# Mutating a nanobody against a ChrB C-terminal domain-containing protein

The target is a bacterial ChrB C-terminal domain-containing protein, and the sequence used here may be just one domain of it. The site combines helices, an N-terminal strand and loops, with hydrophobic patches beside a run of acidic residues.

Target sequence: MKWVTRAHVHVDRVACPWLISRFIDAQAEFIFVAEELVLEEIRKEGAIPFDIEDAELGHQEGQCSFISILKKYRIKDPAVWALAEVVNAADTDKMNENPFASGLEAIARGFSLTHPNDFENLEKQFPVYDALYAYFRLNKG

Starting nanobody: QVQLQESGGGLVQAGGSLRLSCAVSGITFSTNDMYWYRQAPGKQRELVAIIFLKDRTLYADSAKGRFTISRDNTKNTVYLQMDNLKPEDTAVYYCNAYEGLEHYWGQGTQVTVSS

Computed backbone of the complex, before any changes:
């Protein structure tokens, strides 16, 4: 399936592709465009919008798109929900609400500087999300 | 299972109006984006309008200023108000929603605009 969002990924727009590709759609293809071109990609490619203002897979009730996707697809994995808390805090500028949030935001900002191409950015950041997911699967230690 | 049922099509003179309805079941309607598409004879299906949550809307250029998409979450229904209709608006109109990895389509309703 094709999925579309705004170009220049940061936090939520990295995390959501990771979640989609790992848990929802192994055949996911991502499209990153200027916001005014999103409708054209939906028309042309049949793409599913995510992290678009007021879309079903966007921010809802002050919570990030990653959480909306978890709810829509009924994902119950406690480690993914622990990761969602980090993503939400980092993406909604609530750094005090999770001890990992400012680190994740700083990493995302750094990769935007070193890898401004969205596909290269995702390729570099997905291992970070894989590692955080593995970390959250551990019991407290 | 997701089901979509369009109604309200028909024959209308150019400059006239029609209101299409689409009744939706098998999904949580209030948390789904809803779409209207149309397909003219011999042409590919094309997007007409999107309604997101909180009634934010996007329109294809051909629909802007003439068509209005809306929804009623209490009736699980999405609407397309079509004003100032033109012969080029003649098509089968479909409502659509995503659920999982699938597009779900209604059977469509025919709109015919005579000159």

All structures and binding effects described here are inferred by computation, not observed experimentally. Residues are numbered sequentially along each chain, without an antibody numbering scheme. Each trial mutates the best design so far and is compared with it.

## Trial 1: Y98K and G100N

Q: How do Y98K and G100N, both in CDR3, affect the starting design?

A: The variant is far inferior by the score. Binder Y98 rests against target I48 and hydrogen-bonds to the backbone of target G46 and A47, while binder G100 bonds through its backbone to target Y73. Both replacements only graze the target. Either loss could matter, and a new contact between binder Y35 and target I42 does not compensate.

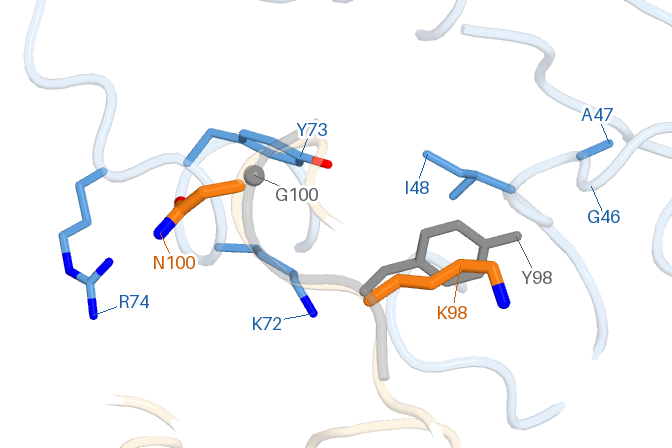
Y98K and G100N near target G46, I48, K72 and Y73, with old side chains in gray, new ones in orange and target residues in blue. Each close-up shows one of several predicted models, with close polar atoms joined by dashes; some don't hold up in repeat predictions, and the text doesn't count them.

## Trial 2: F52K and R56H

Q: What happens when CDR2 takes F52K and R56H?

A: By the score, the result is greatly inferior. Binder F52 lies against target D54 and A55, and binder R56 forms a salt bridge with target E35 and a hydrogen bond to the target E53 backbone. Neither replacement can be placed reliably. Losing a flat ring or a dependable positive charge may unsettle the loop.

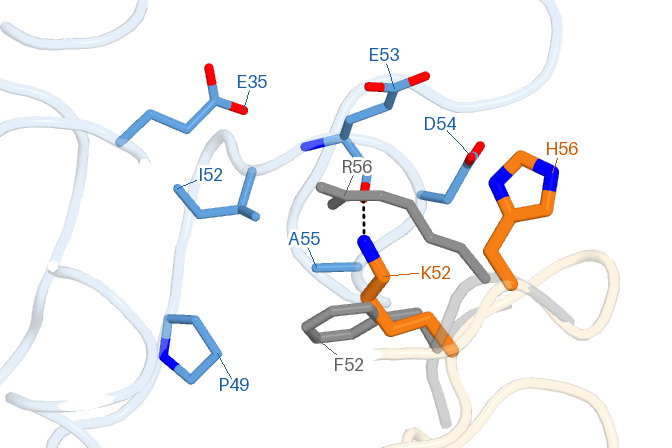
F52K and R56H with target E35, E53, D54 and A55.

## Trial 3: Y35S and Y98H

Q: How does the design fare with Y35S in CDR1 and Y98H in CDR3?

A: It is inferior by a wide margin. Binder Y35 brushes target I42 and P49, whereas serine makes no lasting contact. Binder H98 still meets target I48 but lacks tyrosine's hydrogen bonds. Both mutations reduce hydrophobic surface, a possible cause.

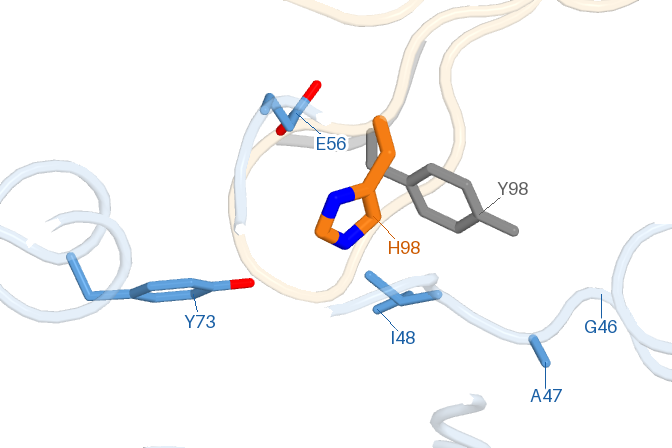
Y98H beside target G46, A47 and I48.

## Trial 4: T31S and Y98L

Q: What follows from T31S in CDR1 and Y98L in CDR3?

A: The pair is superior by the score and is carried forward. Binder residue 31 skims target E56 either way. Binder L98 keeps the contact with target I48 without tyrosine's hydrogen bonds, so those bonds appear dispensable. Leucine's aliphatic surface may suit the isoleucine, although its effect cannot be separated from that of T31S.

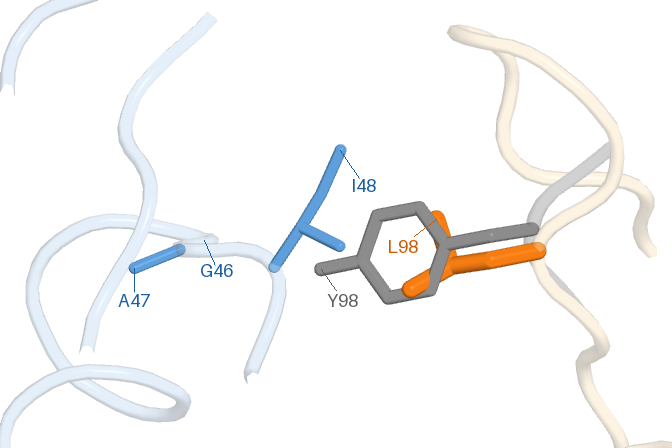
Y98L beside target G46, A47 and I48.

## Trial 5: D33N and L58M

Q: What do D33N in CDR1 and L58M in CDR2 do?

A: They leave the design far inferior by the score. Binder N33 keeps aspartate's hydrogen bonds with target E56 and removes a negative charge beside it, but loses contact with target A55. Binder M58 meets target L39, as leucine does. These modest changes do not explain so large a drop.

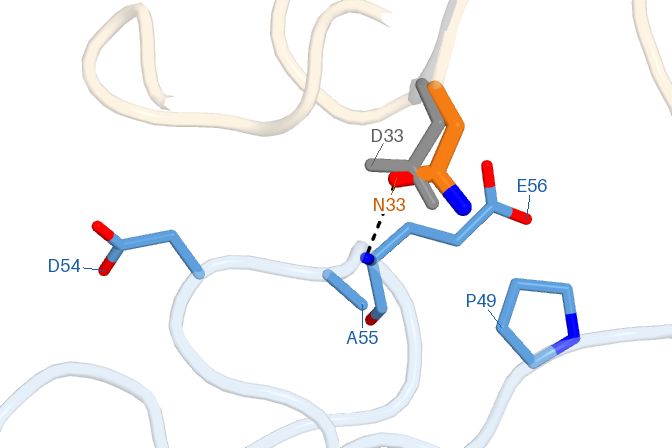
D33N with target P49, D54, A55 and E56.

## Trial 6: L53M

Q: How does L53M alone, in CDR2, compare?

A: It is superior by the score and joins the best design so far. Binder M53 retains the backbone hydrogen bond with target D54 and contacts with target E56 and Q60, while leaving target A55. Binder K54 gains hydrogen bonds to the backbone of target D54 and H59, and binder Y35 settles against target I42. The flexible, unbranched methionine may let the loop seat more closely.

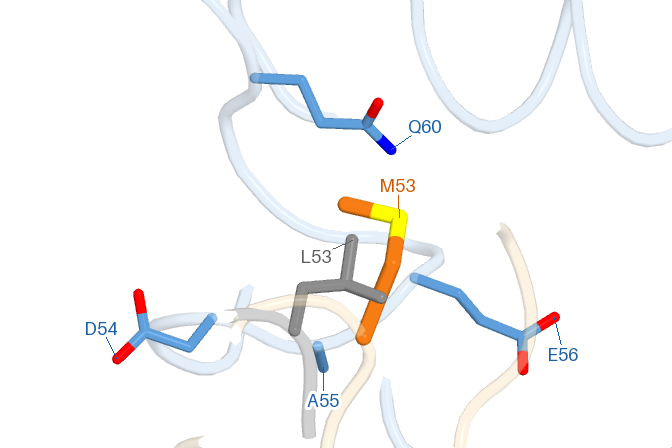
L53M among target D54, A55, E56 and Q60.

## Trial 7: S31I and L98A

Q: What is the effect of S31I in CDR1 with L98A in CDR3?

A: The score rates it far inferior. Binder residue 31 stays peripheral. Binder A98 gains a backbone hydrogen bond to target K72, and binder H103 reaches target M1, but leucine's contact with target I48 disappears. Alanine is probably too short to cover that hydrophobic spot, though S31I may also contribute.

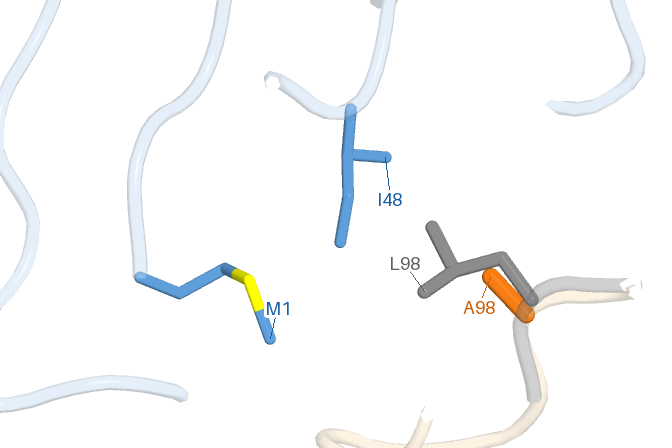
L98A near target M1 and I48.

## Trial 8: S31K and I50F

Q: Where do S31K in CDR1 and I50F in CDR2 leave the design?

A: It is much inferior by the score. Binder K31 hydrogen-bonds to target Q60, and binder residue 50 shifts from target L39 to I42. Binder K54 loses its bond to the target H59 backbone. The bulkier ring or the lysine's new partner may displace CDR2.

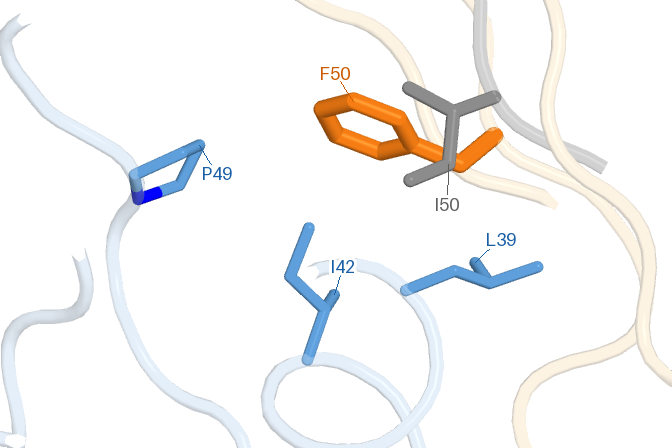
I50F with target L39, I42 and P49.

## Trial 9: K54G and H103F

Q: What comes of K54G in CDR2 and H103F in CDR3?

A: By the score the variant is superior, and both mutations stay. Binder G54 keeps only the backbone bond with target D54. Binder F103 trades a hydrogen bond to the target G46 backbone for packing against target M1 and I48, plausibly a good hydrophobic match. Elsewhere, binder R56 gains a salt bridge with target E53, and target K72 gains a bond to the binder S31 backbone while losing its bridge with binder E99. Neither mutation can take sole credit.

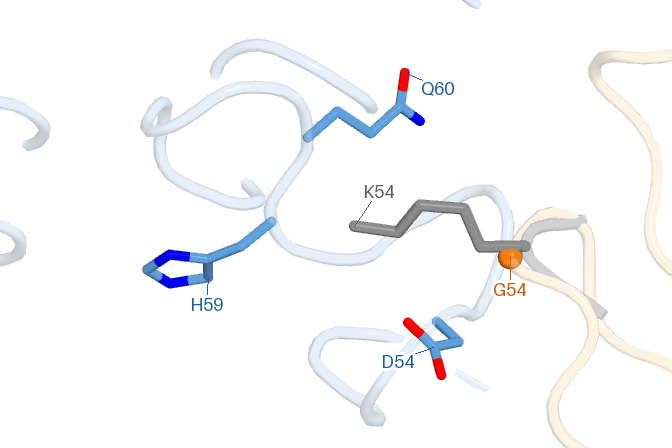
K54G beside target D54, H59 and Q60.

## Trial 10: R56E and G100E

Q: How do two glutamates, R56E in CDR2 and G100E in CDR3, perform?

A: They are far inferior by the score. Binder E100 preserves the backbone bond to target Y73. Binder residue 56, however, loses its salt bridge and hydrogen bond with target E53 and puts a negative charge near target D54. Repulsion from this acidic loop is a likely contributor.

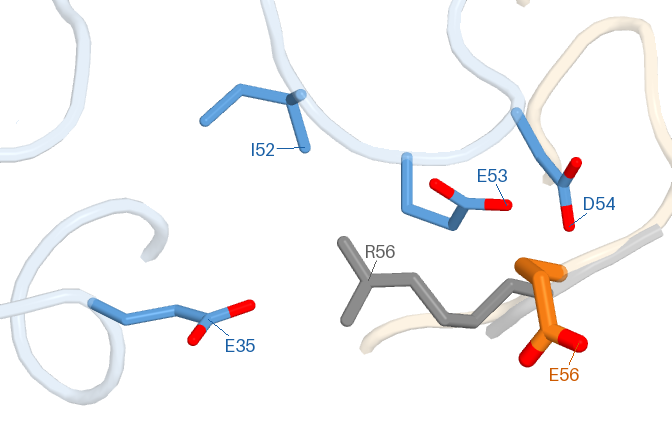
R56E with target E35, I52, E53 and D54.

## Trial 11: M53L

Q: What happens when M53L returns leucine to CDR2?

A: The reversal is inferior by the score. Binder L53 keeps its backbone bond but touches target A55 instead of Q60. Binder F52 loses contact with target I52, and binder G54 loses its bond with target D54. As in trial 6, methionine seems to help its neighbors engage.

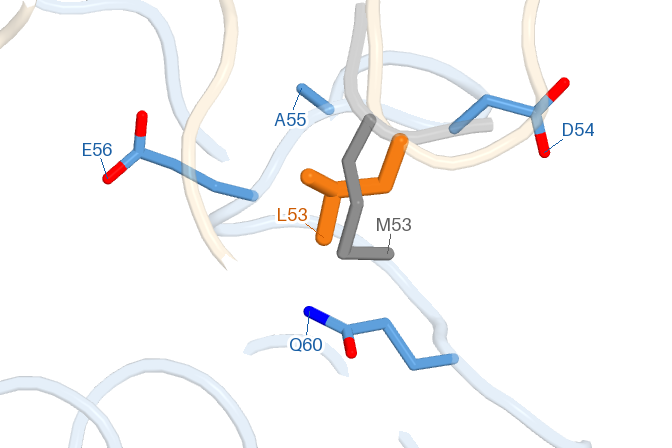
M53L among target D54, A55, E56 and Q60.

## Trial 12: I50V and F103G

Q: How does the design respond to I50V in CDR2 and F103G in CDR3?

A: It comes out inferior by the score. Binder residue 50 makes only glancing contact either way, while glycine gives up binder F103's packing with target M1 and I48. Target K72 exchanges hydrogen bonds with binder S31 and N32 for one with binder L98, and binder R56 no longer packs against target E53. Uncovering the hydrophobic patch is one plausible cost.

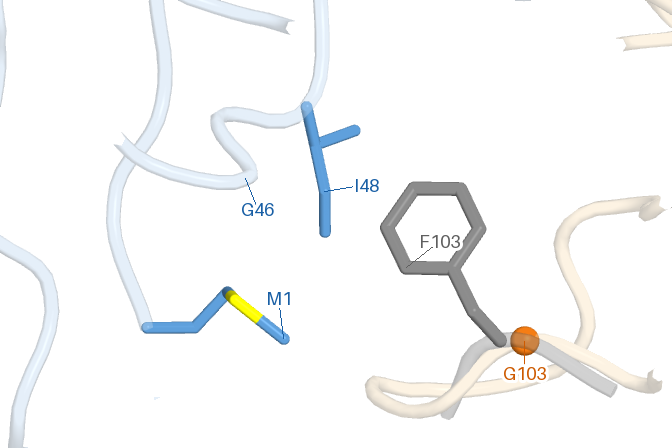
F103G near target M1, G46 and I48.

## Trial 13: G54R and L58M

Q: What results from G54R and L58M, both in CDR2?

A: The variant is comparable by the score and is not adopted. Binder R54 keeps the backbone bond and adds packing with target D54, binder M58 still meets target L39, and binder R56 loses its salt bridge with target E53. Both mutations may be tolerated, or their effects may cancel. This hints that D33N drives the drop in trial 5.

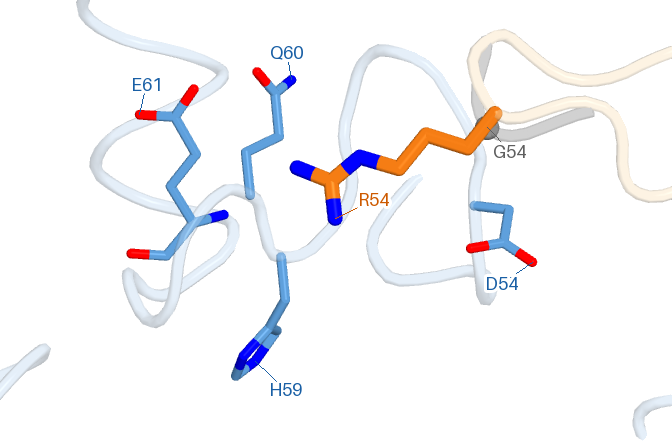
G54R beside target D54, H59, Q60 and E61.

## Trial 14: D33E

Q: What does D33E, which lengthens a CDR1 side chain by one carbon, do?

A: It makes the design far inferior by the score. Binder D33 fits against target A55 and E56, with two hydrogen bonds to the latter despite their like charges. Glutamate's placement is uncertain. Since the charge is unchanged, length probably matters here.

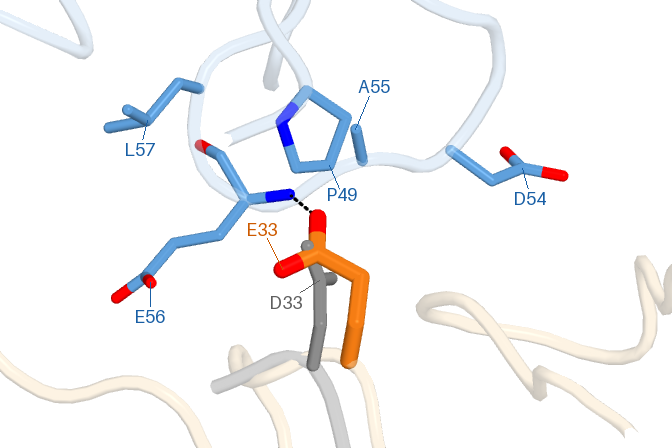
D33E with target D54, A55, E56 and L57.

## Trial 15: F52Y and R56Y

Q: How do two CDR2 tyrosines, F52Y and R56Y, compare?

A: By the score, they are greatly inferior. Binder F52 nestles against target I52, D54 and A55, and binder R56 pairs with target E53. Neither tyrosine has a dependable modelled position. An added hydroxyl may crowd the first site, or the second may need its positive charge.

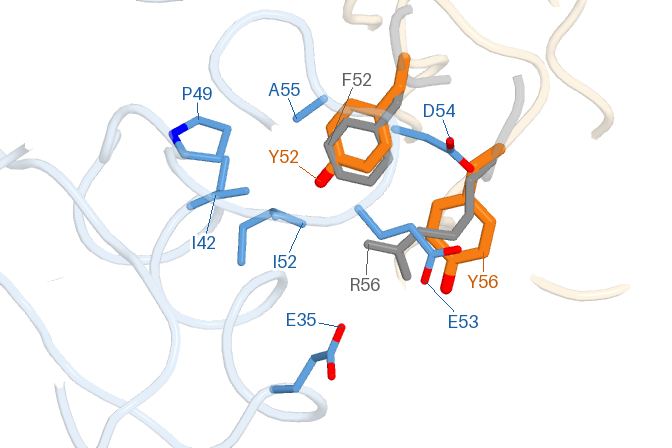
F52Y and R56Y with target I52, E53, D54 and A55.

## Trial 16: S31R and I50T

Q: What follows from S31R in CDR1 and I50T in CDR2?

A: The pair is inferior by the score. Binder residue 31 swaps its backbone bond to target K72 for a hydrogen bond to target Q60, binder T50 only skims target L39, and binder R56 loses its bridge with target E53. As in trial 8, reaching target Q60 apparently fails to offset the other changes.

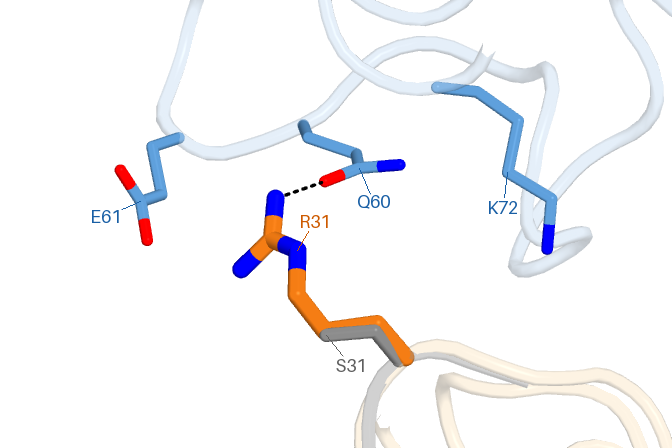
S31R near target Q60, E61 and K72.

## Trial 17: R56K and L58V

Q: What is the effect of R56K and L58V in CDR2?

A: The score rates the variant inferior. Binder K56 touches target D54 but loses all of arginine's contacts with target E53, suggesting that charge alone is insufficient. Binder V58 still meets target L39. Binder L47 loses target I42 while binder F103 gains target A47, so the cause may be shared.

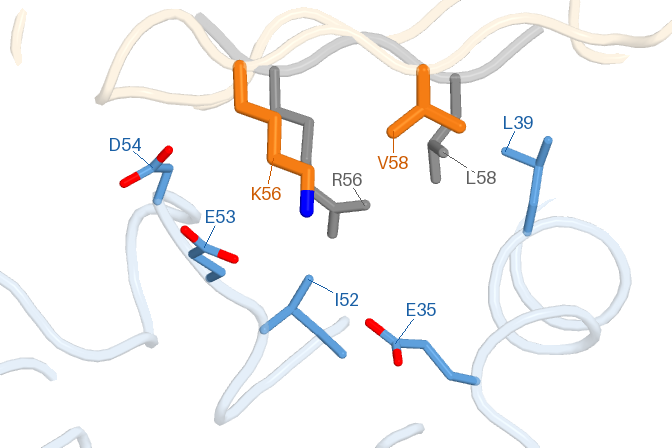
R56K and L58V with target E35, L39, E53 and D54.

## The resulting design

The best design comes from trial 9 and carries T31S, L53M, K54G, Y98L and H103F. It is far superior to the start by the score, and its interface is predicted with confidence.

Final nanobody: QVQLQESGGGLVQAGGSLRLSCAVSGITFSSNDMYWYRQAPGKQRELVAIIFMGDRTLYADSAKGRFTISRDNTKNTVYLQMDNLKPEDTAVYYCNALEGLEFYWGQGTQVTVSS

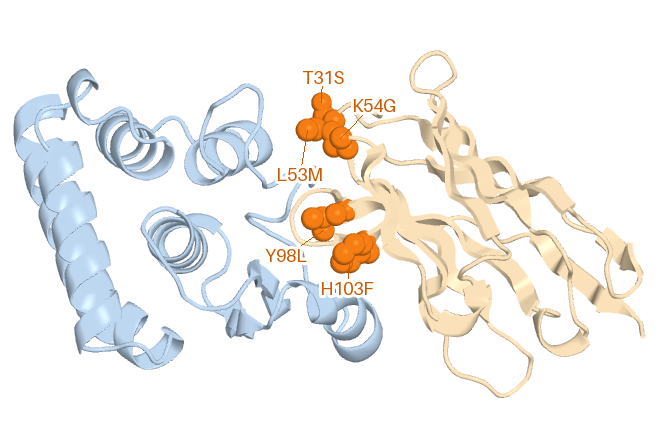
The final complex, with the target in pale blue, the binder in pale orange and side chains that differ from the start as orange spheres.

## What this target wants from a binder

Along the target's acidic loop, the predictions favor binder D33 against target A55 and E56, binder F52 over target I52, D54 and A55, and binder R56 beside target E53. They also favor a flexible methionine at binder position 53, where it and residue 54 bond to the target D54 backbone.

The hydrophobic patches are predicted to suit nonpolar partners: binder L98, L101 and F103 around target M1, W3 and I48, and binder Y35, L47 and L58 along target L39 and I42.

The predictions argue against lengthening binder D33, replacing binder F52 or R56, putting tiny side chains at binder positions 98 and 103, or putting large ones at 31. Only binder positions 33 and 53 are tested alone, so the other preferences rest on paired mutations and modelled contacts.